# Fitting an antibody Fv to a phage tail assembly chaperone

This site on a phage tail assembly chaperone from an unclassified Pleomorphomonas poses a mixed chemical problem. A binder must cover leucine, methionine and aromatic side chains on helices while accommodating the histidines and exposed backbone beside them. All structures and binding outcomes here are model predictions, not measurements.

Target, possibly one domain of the protein: MSPGLHLYFDAFADLDKDRPIGLGGIGAIPFTSIDAYARRLGIDAPDDFRMFMQLIQHMDAVLIDDFRRRRPPEK

Starting Fv: VH: QVQLVQSGAEVKKPGASVKVSCRASGYTDGFTFYHWVRQAPGQGLEWMGWSLENSPITNYTQKFQGRVTLTTDTSINTAYMELSRLRPDDTAVYYCARSVLAPEGGYYLDPWGQGTLVTVSS VL: QSVLTQPPSASGSPGQSVTISCTGTSNDSGLIDDVSWYQHHPGKAPKLMIYEVSKRPSGVPDRFSGSKSGNTASLTVSGLQAEDEADYYCNSETRFLEWVFGGGTKLTVL

Backbone model:
């Protein structure tokens, strides 16, 4: 598996499937899911993990904000 | 077509700082990274770091830790590279370049800005 | 020294083929998996020629091709023309989301 941005996009797509869904809509991808995914990829060093986590959480925040905006017209 | 337009050439004295701007025209899909790459006279291309659009997240080589600040202002589609405590060996052409994180996005560097010559003379 | 090693020069006559190598120098076997190649004429911005090892962006002639084998990526320029004389850089990502360039290869057209 190659390092770099391909890795991060693929990880986000996989982790998107592991978010809580509840009464208020969609929740953030859990830290424990991000941590488990990173371990599977061998992202062991603390600085590497911090970068992985921050980028995943950034993409996640953008997706959640987009979901919250609600654009469909009411019919 | 997306274009990157950089600020003009700069002449600085050792110890000063320089801030180079890189303005993107056109729409970008996905998560945009602005990269900074320099070329000193007689040398190859040297990657310095990137900043993520609409985010405080940055990354840069250890060589520049403590001297480089990479920022973005999404409201005007502009990225900035500030290099402090300039030395004569910081004399180089500084390029910005884009990469995009998207399903069929380019993780490669395209497009590039025209380059900004920074001259540091003692 | 760069973690990507390129020969400092290469040359060929018009119409011939030239291959430029880019070899990873570490145990990081993923370094070559997503290589890009850039053409750089002095005074101009670098131009993307090849991405993802072997893909050409729109507008790049099909006489430019890329490949890899083991820990070495290669750029091949066939049908060599005078305007192909330039510096060529390979580029890849590291595990720290850092991007690294090879030292560059000056291609001379004889």
């Amino acid at each position: 598996m190659s390092p770099g941005l391909h890795l991060y996009f693929d990880a986000f797509a996989d982790l998107d499937k592991d978010r809580p869904i509840g009464l208020g809509g969609i929740g953030a991808i859990p830290f424990t899911s991000i941590d488990a995914y990173a371990r599977r990829l061998g992202i062991d060093a603390p600085d590497d993990f911090r970068m992985f986590m921050q980028l995943i959480q950034h993409m996640d925040a953008v997706l959640i904000d987009d979901f919250r905006r609600r654009r469909p017209p009411e019919k | 077509q997306v274009q990157l337009v950089q600020s003009g050439a700069e002449v600085k004295k050792p110890g000063a700082s320089v801030k180079v701007s890189c303005r993107a025209s056109g729409y970008t899909d996905g998560f945009t990274f602005y990269h900074w790459v320099r070329q000193a006279p007689g040398q190859g291309l040297e990657w310095m770091g990137w900043s993520l659009e609409n985010s405080p997240i940055t990354n840069y080589t250890q060589k520049f830790q403590g001297r480089v600040t990479l920022t973005t202002d999404t409201s005007i589609n502009t990225a900035y590279m500030e290099l402090s405590r300039l030395r004569p060996d910081d004399t180089a052409v500084y390029y910005c370049a884009r990469s995009v994180l998207a399903p069929e996005g380019g993780y490669y560097l395209d497009p590039w800005g025209q380059g900004t010559l920074v001259t540091v003379s003692s | 020294q760069s973690v990507l090693t390129q020969p400092p020069s290469a040359s060929g006559s018009p119409g011939q083929s030239v291959t430029i190598s880019c070899t990873g120098t570490s145990n990081d076997s993923g370094l070559i998996d997503d290589v890009s190649w850039y053409q750089h004429h002095p005074g101009k911005a670098p131009k993307l020629m090849i991405y993802e090892v072997s893909k050409r962006p729109s507008g790049v002639p099909d006489r430019f091709s890329g490949s890899k084998s083991g820990n070495t990526a290669s750029l091949t320029v066939s049908g060599l023309q005078a305007e192909d004389e330039a510096d060529y850089y390979c580029n890849s990502e590291t595990r720290f989301l850092e991007w690294v360039f090879g030292g560059g290869t000056k291609l001379t057209v004889l």

HC and LC mark the antibody's heavy and light chains, each numbered sequentially. Each trial is compared with the parent, the best design so far, which changes only when mutations are carried forward.

## Trial 1

HC S99D + P103G + Y107F alters CDR-H3, where S99 grazes target L5, P103 rests on F9, and Y107 covers L5 and H6. The modelled interaction gets weaker. F107 adds target F9, but G103 loses it. That loss, or a carboxylate near the target's leucine, may be responsible.

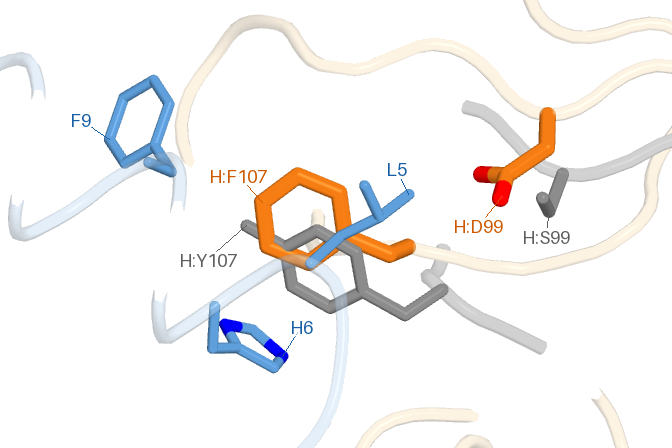
HC Y107F and S99D by target L5, H6 and F9, with old side chains gray, new ones orange and target residues blue. Throughout, dashed lines are the polar contacts of just the one model drawn; the discussion ignores those that don't recur across predictions.

## Trial 2

Next comes HC I57K + LC E52D + R95K + L97Y. I57 contacts target Q54 and L97 contacts G4, L5 and Y8, while E52 and R95 are marginal. Predicted binding is much weaker, with no reliable placement. Tyrosine might crowd the L97 site, but the cause is unresolved.

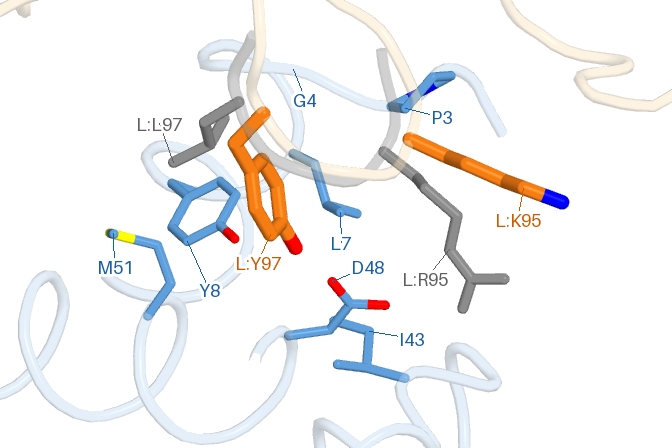
LC L97Y and R95K, overlaid on the parent's pose, near target G4, Y8 and D48.

## Trial 3

In HC F31L + LC E93V, the original phenylalanine covers target H58, M59 and V62, and the glutamate hydrogen-bonds to the target's L5 backbone. The modelled interaction holds steady. L31 sits on target F9 and M59, and V93 makes no lasting contact. New backbone hydrogen bonds, from HC P103 to target H6 and LC R95 to target Y8, may offset the losses.

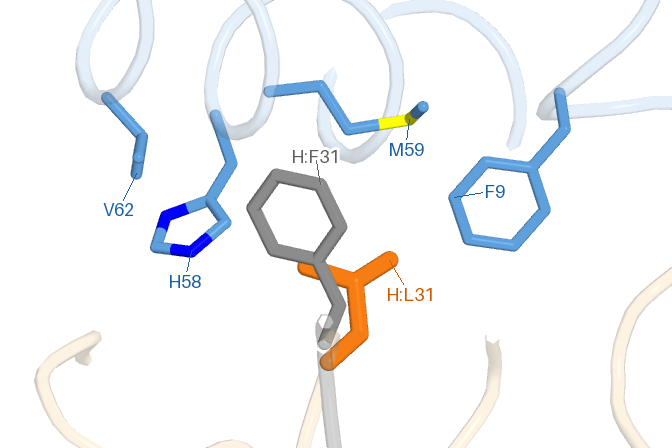
HC F31L with target F9, H58, M59 and V62.

## Trial 4

HC F33Y + L101I + LC R95Y changes two residues that meet target L5, with F33 also reaching L55 and L101 reaching F9 and M59. R95 skims target G42 and D48. The modelled interaction weakens sharply, and placement is uncertain. An added hydroxyl or altered branching could disturb the nonpolar fit.

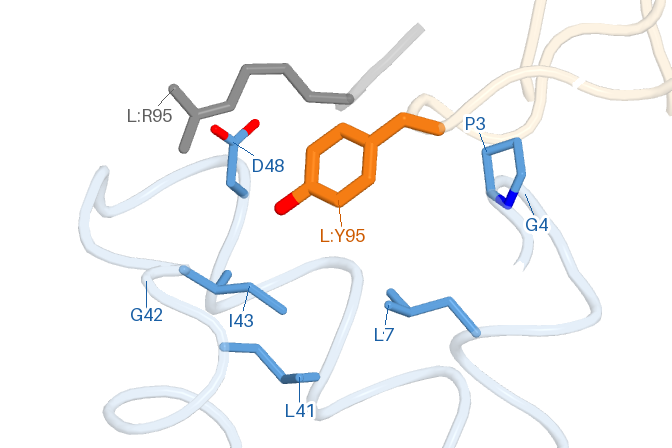
LC R95Y near target G42, I43 and D48.

## Trial 5

HC F31V + T58I replaces the ring on target H58, M59 and V62 and a threonine just brushing M51. Predicted binding weakens. No dependable pose emerges to show why.

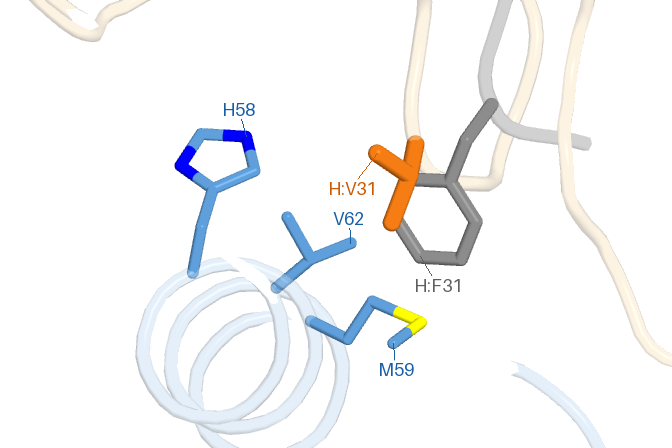
HC F31V beside target H58, M59 and V62.

## Trial 6

HC F31T + LC G30M replaces that ring again, plus a glycine at the edge of target P3. The modelled interaction is essentially unchanged. T31 only grazes target H58 and M30 finds no partner, while LC R95 gains a backbone hydrogen bond to target Y8. The ring appears dispensable, so its loss alone hardly explains trial 5.

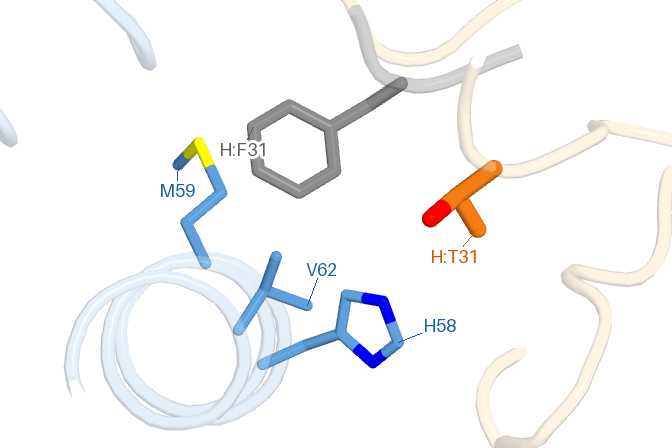
HC F31T beside target H58, M59 and V62.

## Trial 7

HC W50Y + L52P + S99H + LC L97K touches several patches: W50 meets target M51, L52 meets H58, S99 grazes L5, and L97 meets G4, L5 and Y8. The result is a much weaker modelled interaction and no trustworthy pose. Burying lysine or distorting CDR-H2 with proline could each be costly.

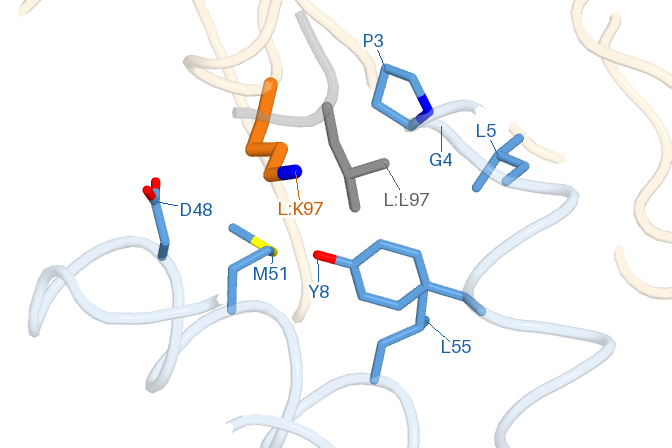
LC L97K, overlaid on the parent's pose, among target G4, L5 and Y8.

## Trial 8

HC Y107D + LC E93V replaces the tyrosine over target L5 and H6 and the glutamate bonded to the L5 backbone. The modelled interaction gets stronger, and both mutations carry forward. D107 takes over the hydrogen bond, and both new residues touch target G4. A backbone NH near the start of a helix suits a carboxylate, which may approach better from CDR-H3. E93V brings no net gain in trial 3, but Y107D is never tested alone.

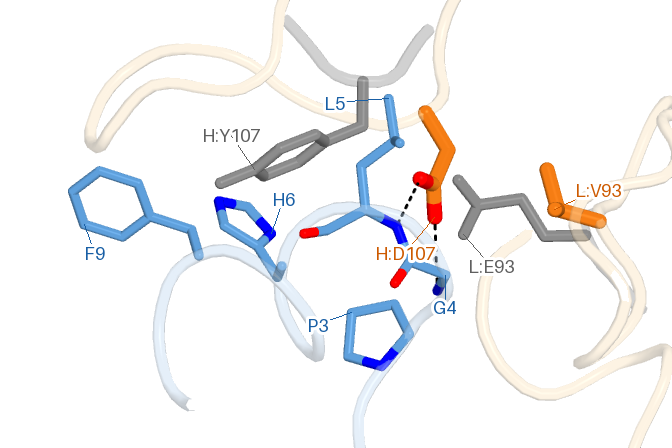
HC Y107D and LC E93V around target G4, L5 and H6.

## Trial 9

The mutations are HC S55D + A102L + D107P + LC G30R. S55 touches target H58, A102 skims H6 and F9, D107 bonds to the L5 backbone, and G30 has no regular partner. Predicted binding becomes far weaker. D55 hydrogen-bonds to target H58 and R30 reaches P3, but P107 only leans on L5. Losing the backbone bond plausibly outweighs those additions.

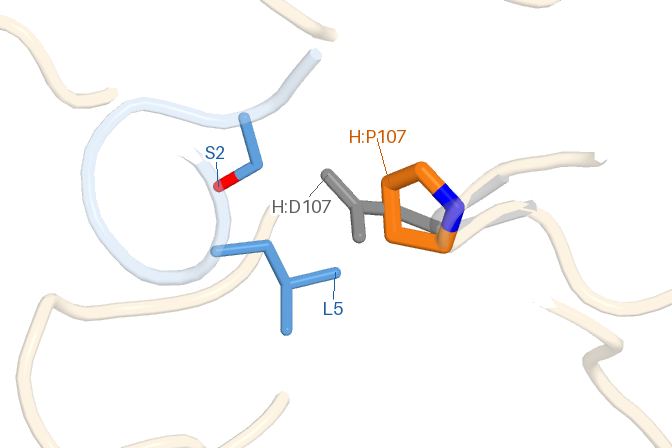
HC D107P by target S2 and L5, with the parent overlaid on the new pose.

## Trial 10

For HC L52Y + S99L + LC D34G, the parent's contacts are L52 with target H58, S99 faintly with L5, and D34 with P3. The modelled interaction weakens. Y52 adds target L55 and a hydrogen bond to H58, and L99 presses on L5. However, G34 slips from target P3 and HC F31 leaves M59, so the added bulk may shift the fit.

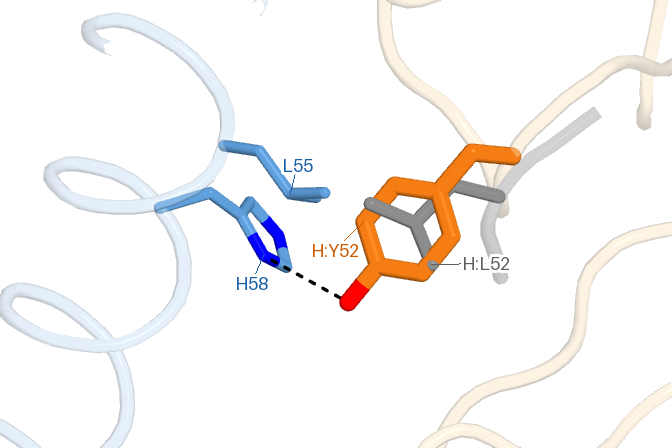
HC L52Y against target L55 and H58.

## Trial 11

HC N54F + I57N + LC D33M changes an isoleucine on target Q54 and L55, and two residues that respectively graze H58 and M1. A much weaker interaction is predicted. M33 reaches target P3, but N57 and HC F33 lose L55, and HC F31 and L101 lose M59. Polar asparagine may help loosen this hydrophobic cover.

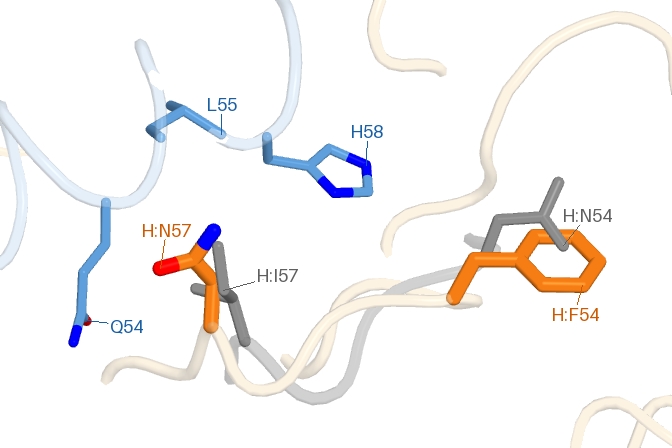
HC I57N and N54F near target Q54, L55 and H58.

## Trial 12

In HC A102Y + LC L97V, the alanine lies at the edge of target H6 and F9, and the leucine covers G4, L5 and Y8. The modelled interaction gets far weaker. Y102 reaches target M59 and L63, while V97 trades G4 for L55. HC P103 leaves target F9 and HC D107 leaves G4, suggesting that tyrosine displaces CDR-H3.

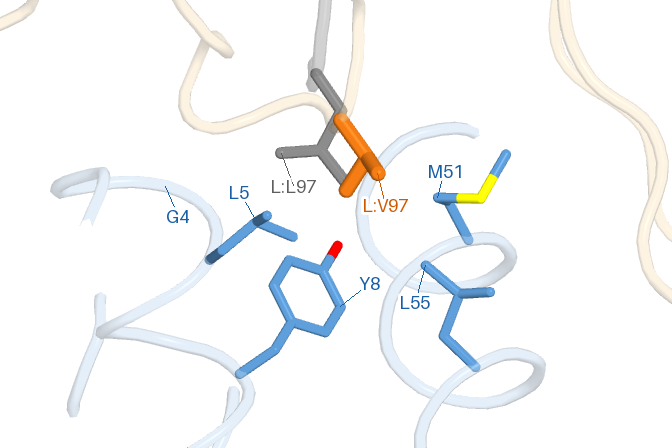
LC L97V among target G4, L5, Y8 and L55.

## Trial 13

HC N54H + L101E + LC D33V replaces the leucine spanning target L5, F9 and M59, plus the marginal neighbors of H58 and M1. Modelled binding is weaker. V33 meets target P3, but E101 loses M59 and puts charge against L5 and F9, probably at a desolvation cost.

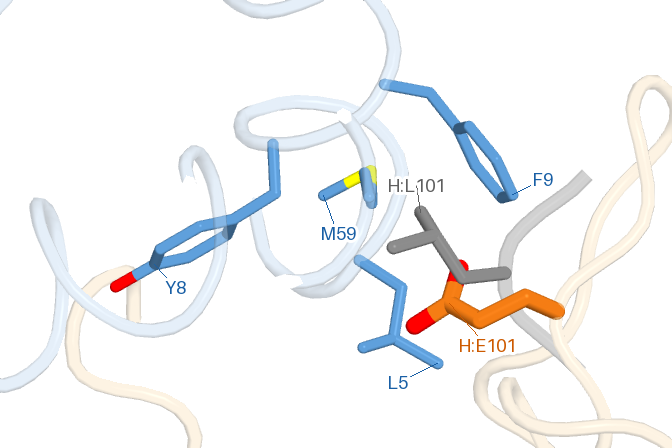
HC L101E by target L5, F9 and M59.

## Trial 14

HC G105L + LC L97P replaces a glycine whose backbone hydrogen-bonds to target H6 and the leucine on G4, L5 and Y8. Predicted strength stays about level. L105 loses the bond, while P97 keeps target L5 and Y8 and adds M51 and L55. Wider nonpolar contact may compensate.

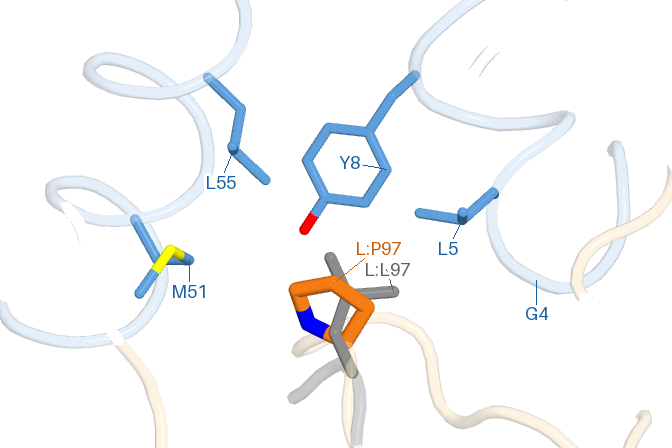
LC L97P among target L5, Y8, M51 and L55.

## Trial 15

HC L101M + LC L97H changes both leucines on target L5, the first also touching F9 and M59, the second G4 and Y8. The modelled interaction comes out weaker. M101 trades target L5 for Y8, H97 keeps only L5, and LC W99 loses it. Poorer enclosure of that target leucine is a likely reason.

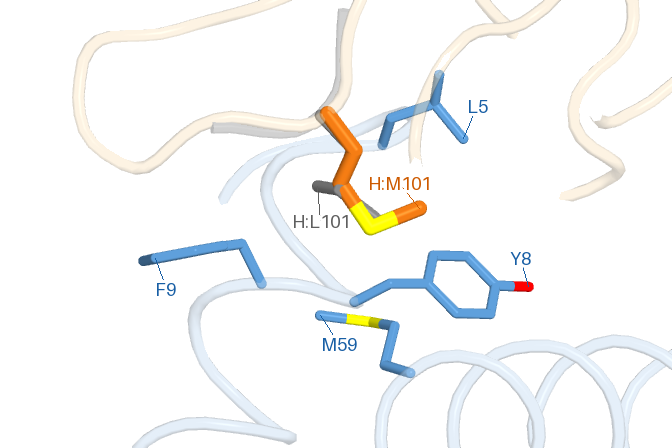
HC L101M with target L5, Y8, F9 and M59.

## Trial 16

Next is HC N54G + P103R + G106S + LC R95K. P103 rests on target F9, while N54 merely brushes H58, G106 brushes L5 and H6, and R95 brushes Y8 and G42. The modelled interaction strengthens, and all four mutations carry forward. R103 retains target F9, and G54 and S106 remain marginal. K95 hydrogen-bonds to the target's L41 backbone and, through its own backbone, to Y8. These bonds may help, though R95K also appears in the much weaker trial 2 and is never isolated.

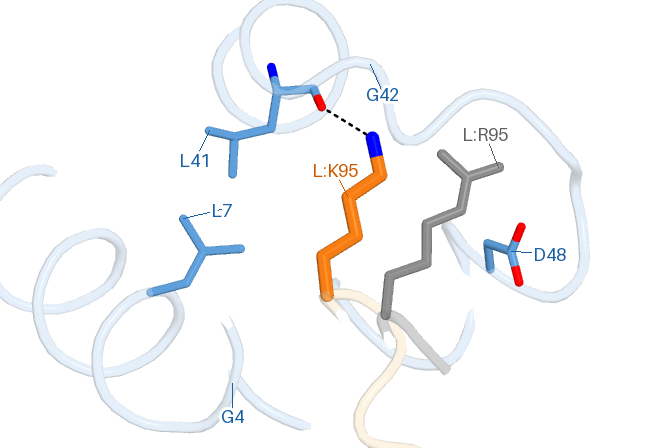
LC R95K near target L41, G42 and D48.

## Trial 17

HC A102S + Y108A + LC L31R changes an alanine grazing target F9 and two residues without persistent target contact. Predicted binding gets stronger, and all three are kept. The new side chains touch little, R31 just reaching target M1 and P3. Elsewhere, LC D33 meets target P3, and LC D34 and E52 hydrogen-bond to target S2 and H6, respectively. The benefit may come from loops settling differently.

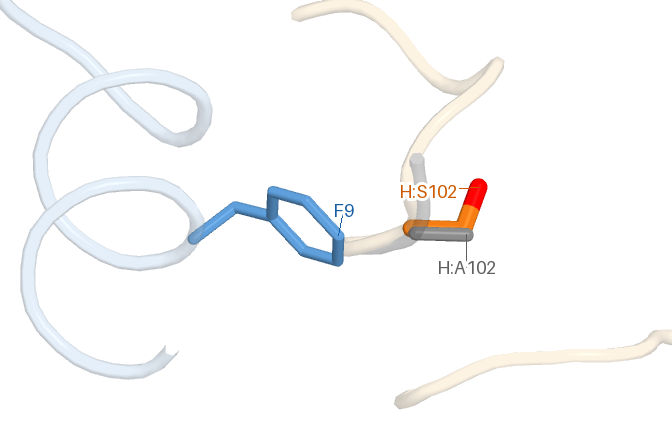
HC A102S beside target F9.

## The resulting design

The best design combines trials 8, 16 and 17. Its modelled interaction is far stronger than the starting Fv's, and its interface is confidently predicted.

Final Fv: VH: QVQLVQSGAEVKKPGASVKVSCRASGYTDGFTFYHWVRQAPGQGLEWMGWSLEGSPITNYTQKFQGRVTLTTDTSINTAYMELSRLRPDDTAVYYCARSVLSREGSDALDPWGQGTLVTVSS VL: QSVLTQPPSASGSPGQSVTISCTGTSNDSGRIDDVSWYQHHPGKAPKLMIYEVSKRPSGVPDRFSGSKSGNTASLTVSGLQAEDEADYYCNSVTKFLEWVFGGGTKLTVL

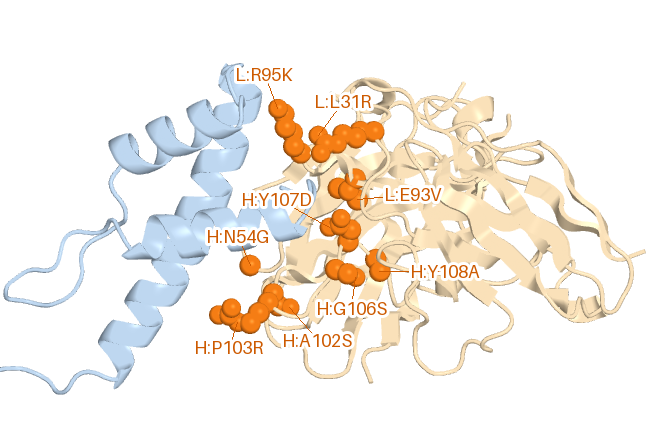
The final complex, target pale blue and binder pale orange, with side chains that differ from the start as orange spheres.

## What the target wants

The predictions favor nonpolar cover over target L5, Y8, F9, M51, L55 and M59. HC F33, W50, I57 and L101, with LC L97 and W99, supply most of it. Leucine is the best-supported choice at HC 101 and LC 97, although proline appears tolerated at the latter. HC 31 is more forgiving.

Around that core, they favor well-placed polar groups: aspartate at HC 107 for the target's L5 backbone, paired with valine at LC 93; lysine at LC 95 for the target's L41 backbone; and acids at LC 34 and 52 for target S2 and H6.

They disfavor charged or polar replacements in the core, proline at HC 107, and bulky residues at HC 102, though every such mutation was tested alongside others. Extra contacts at the rim are not predicted to pay when the central packing or backbone hydrogen bond is lost.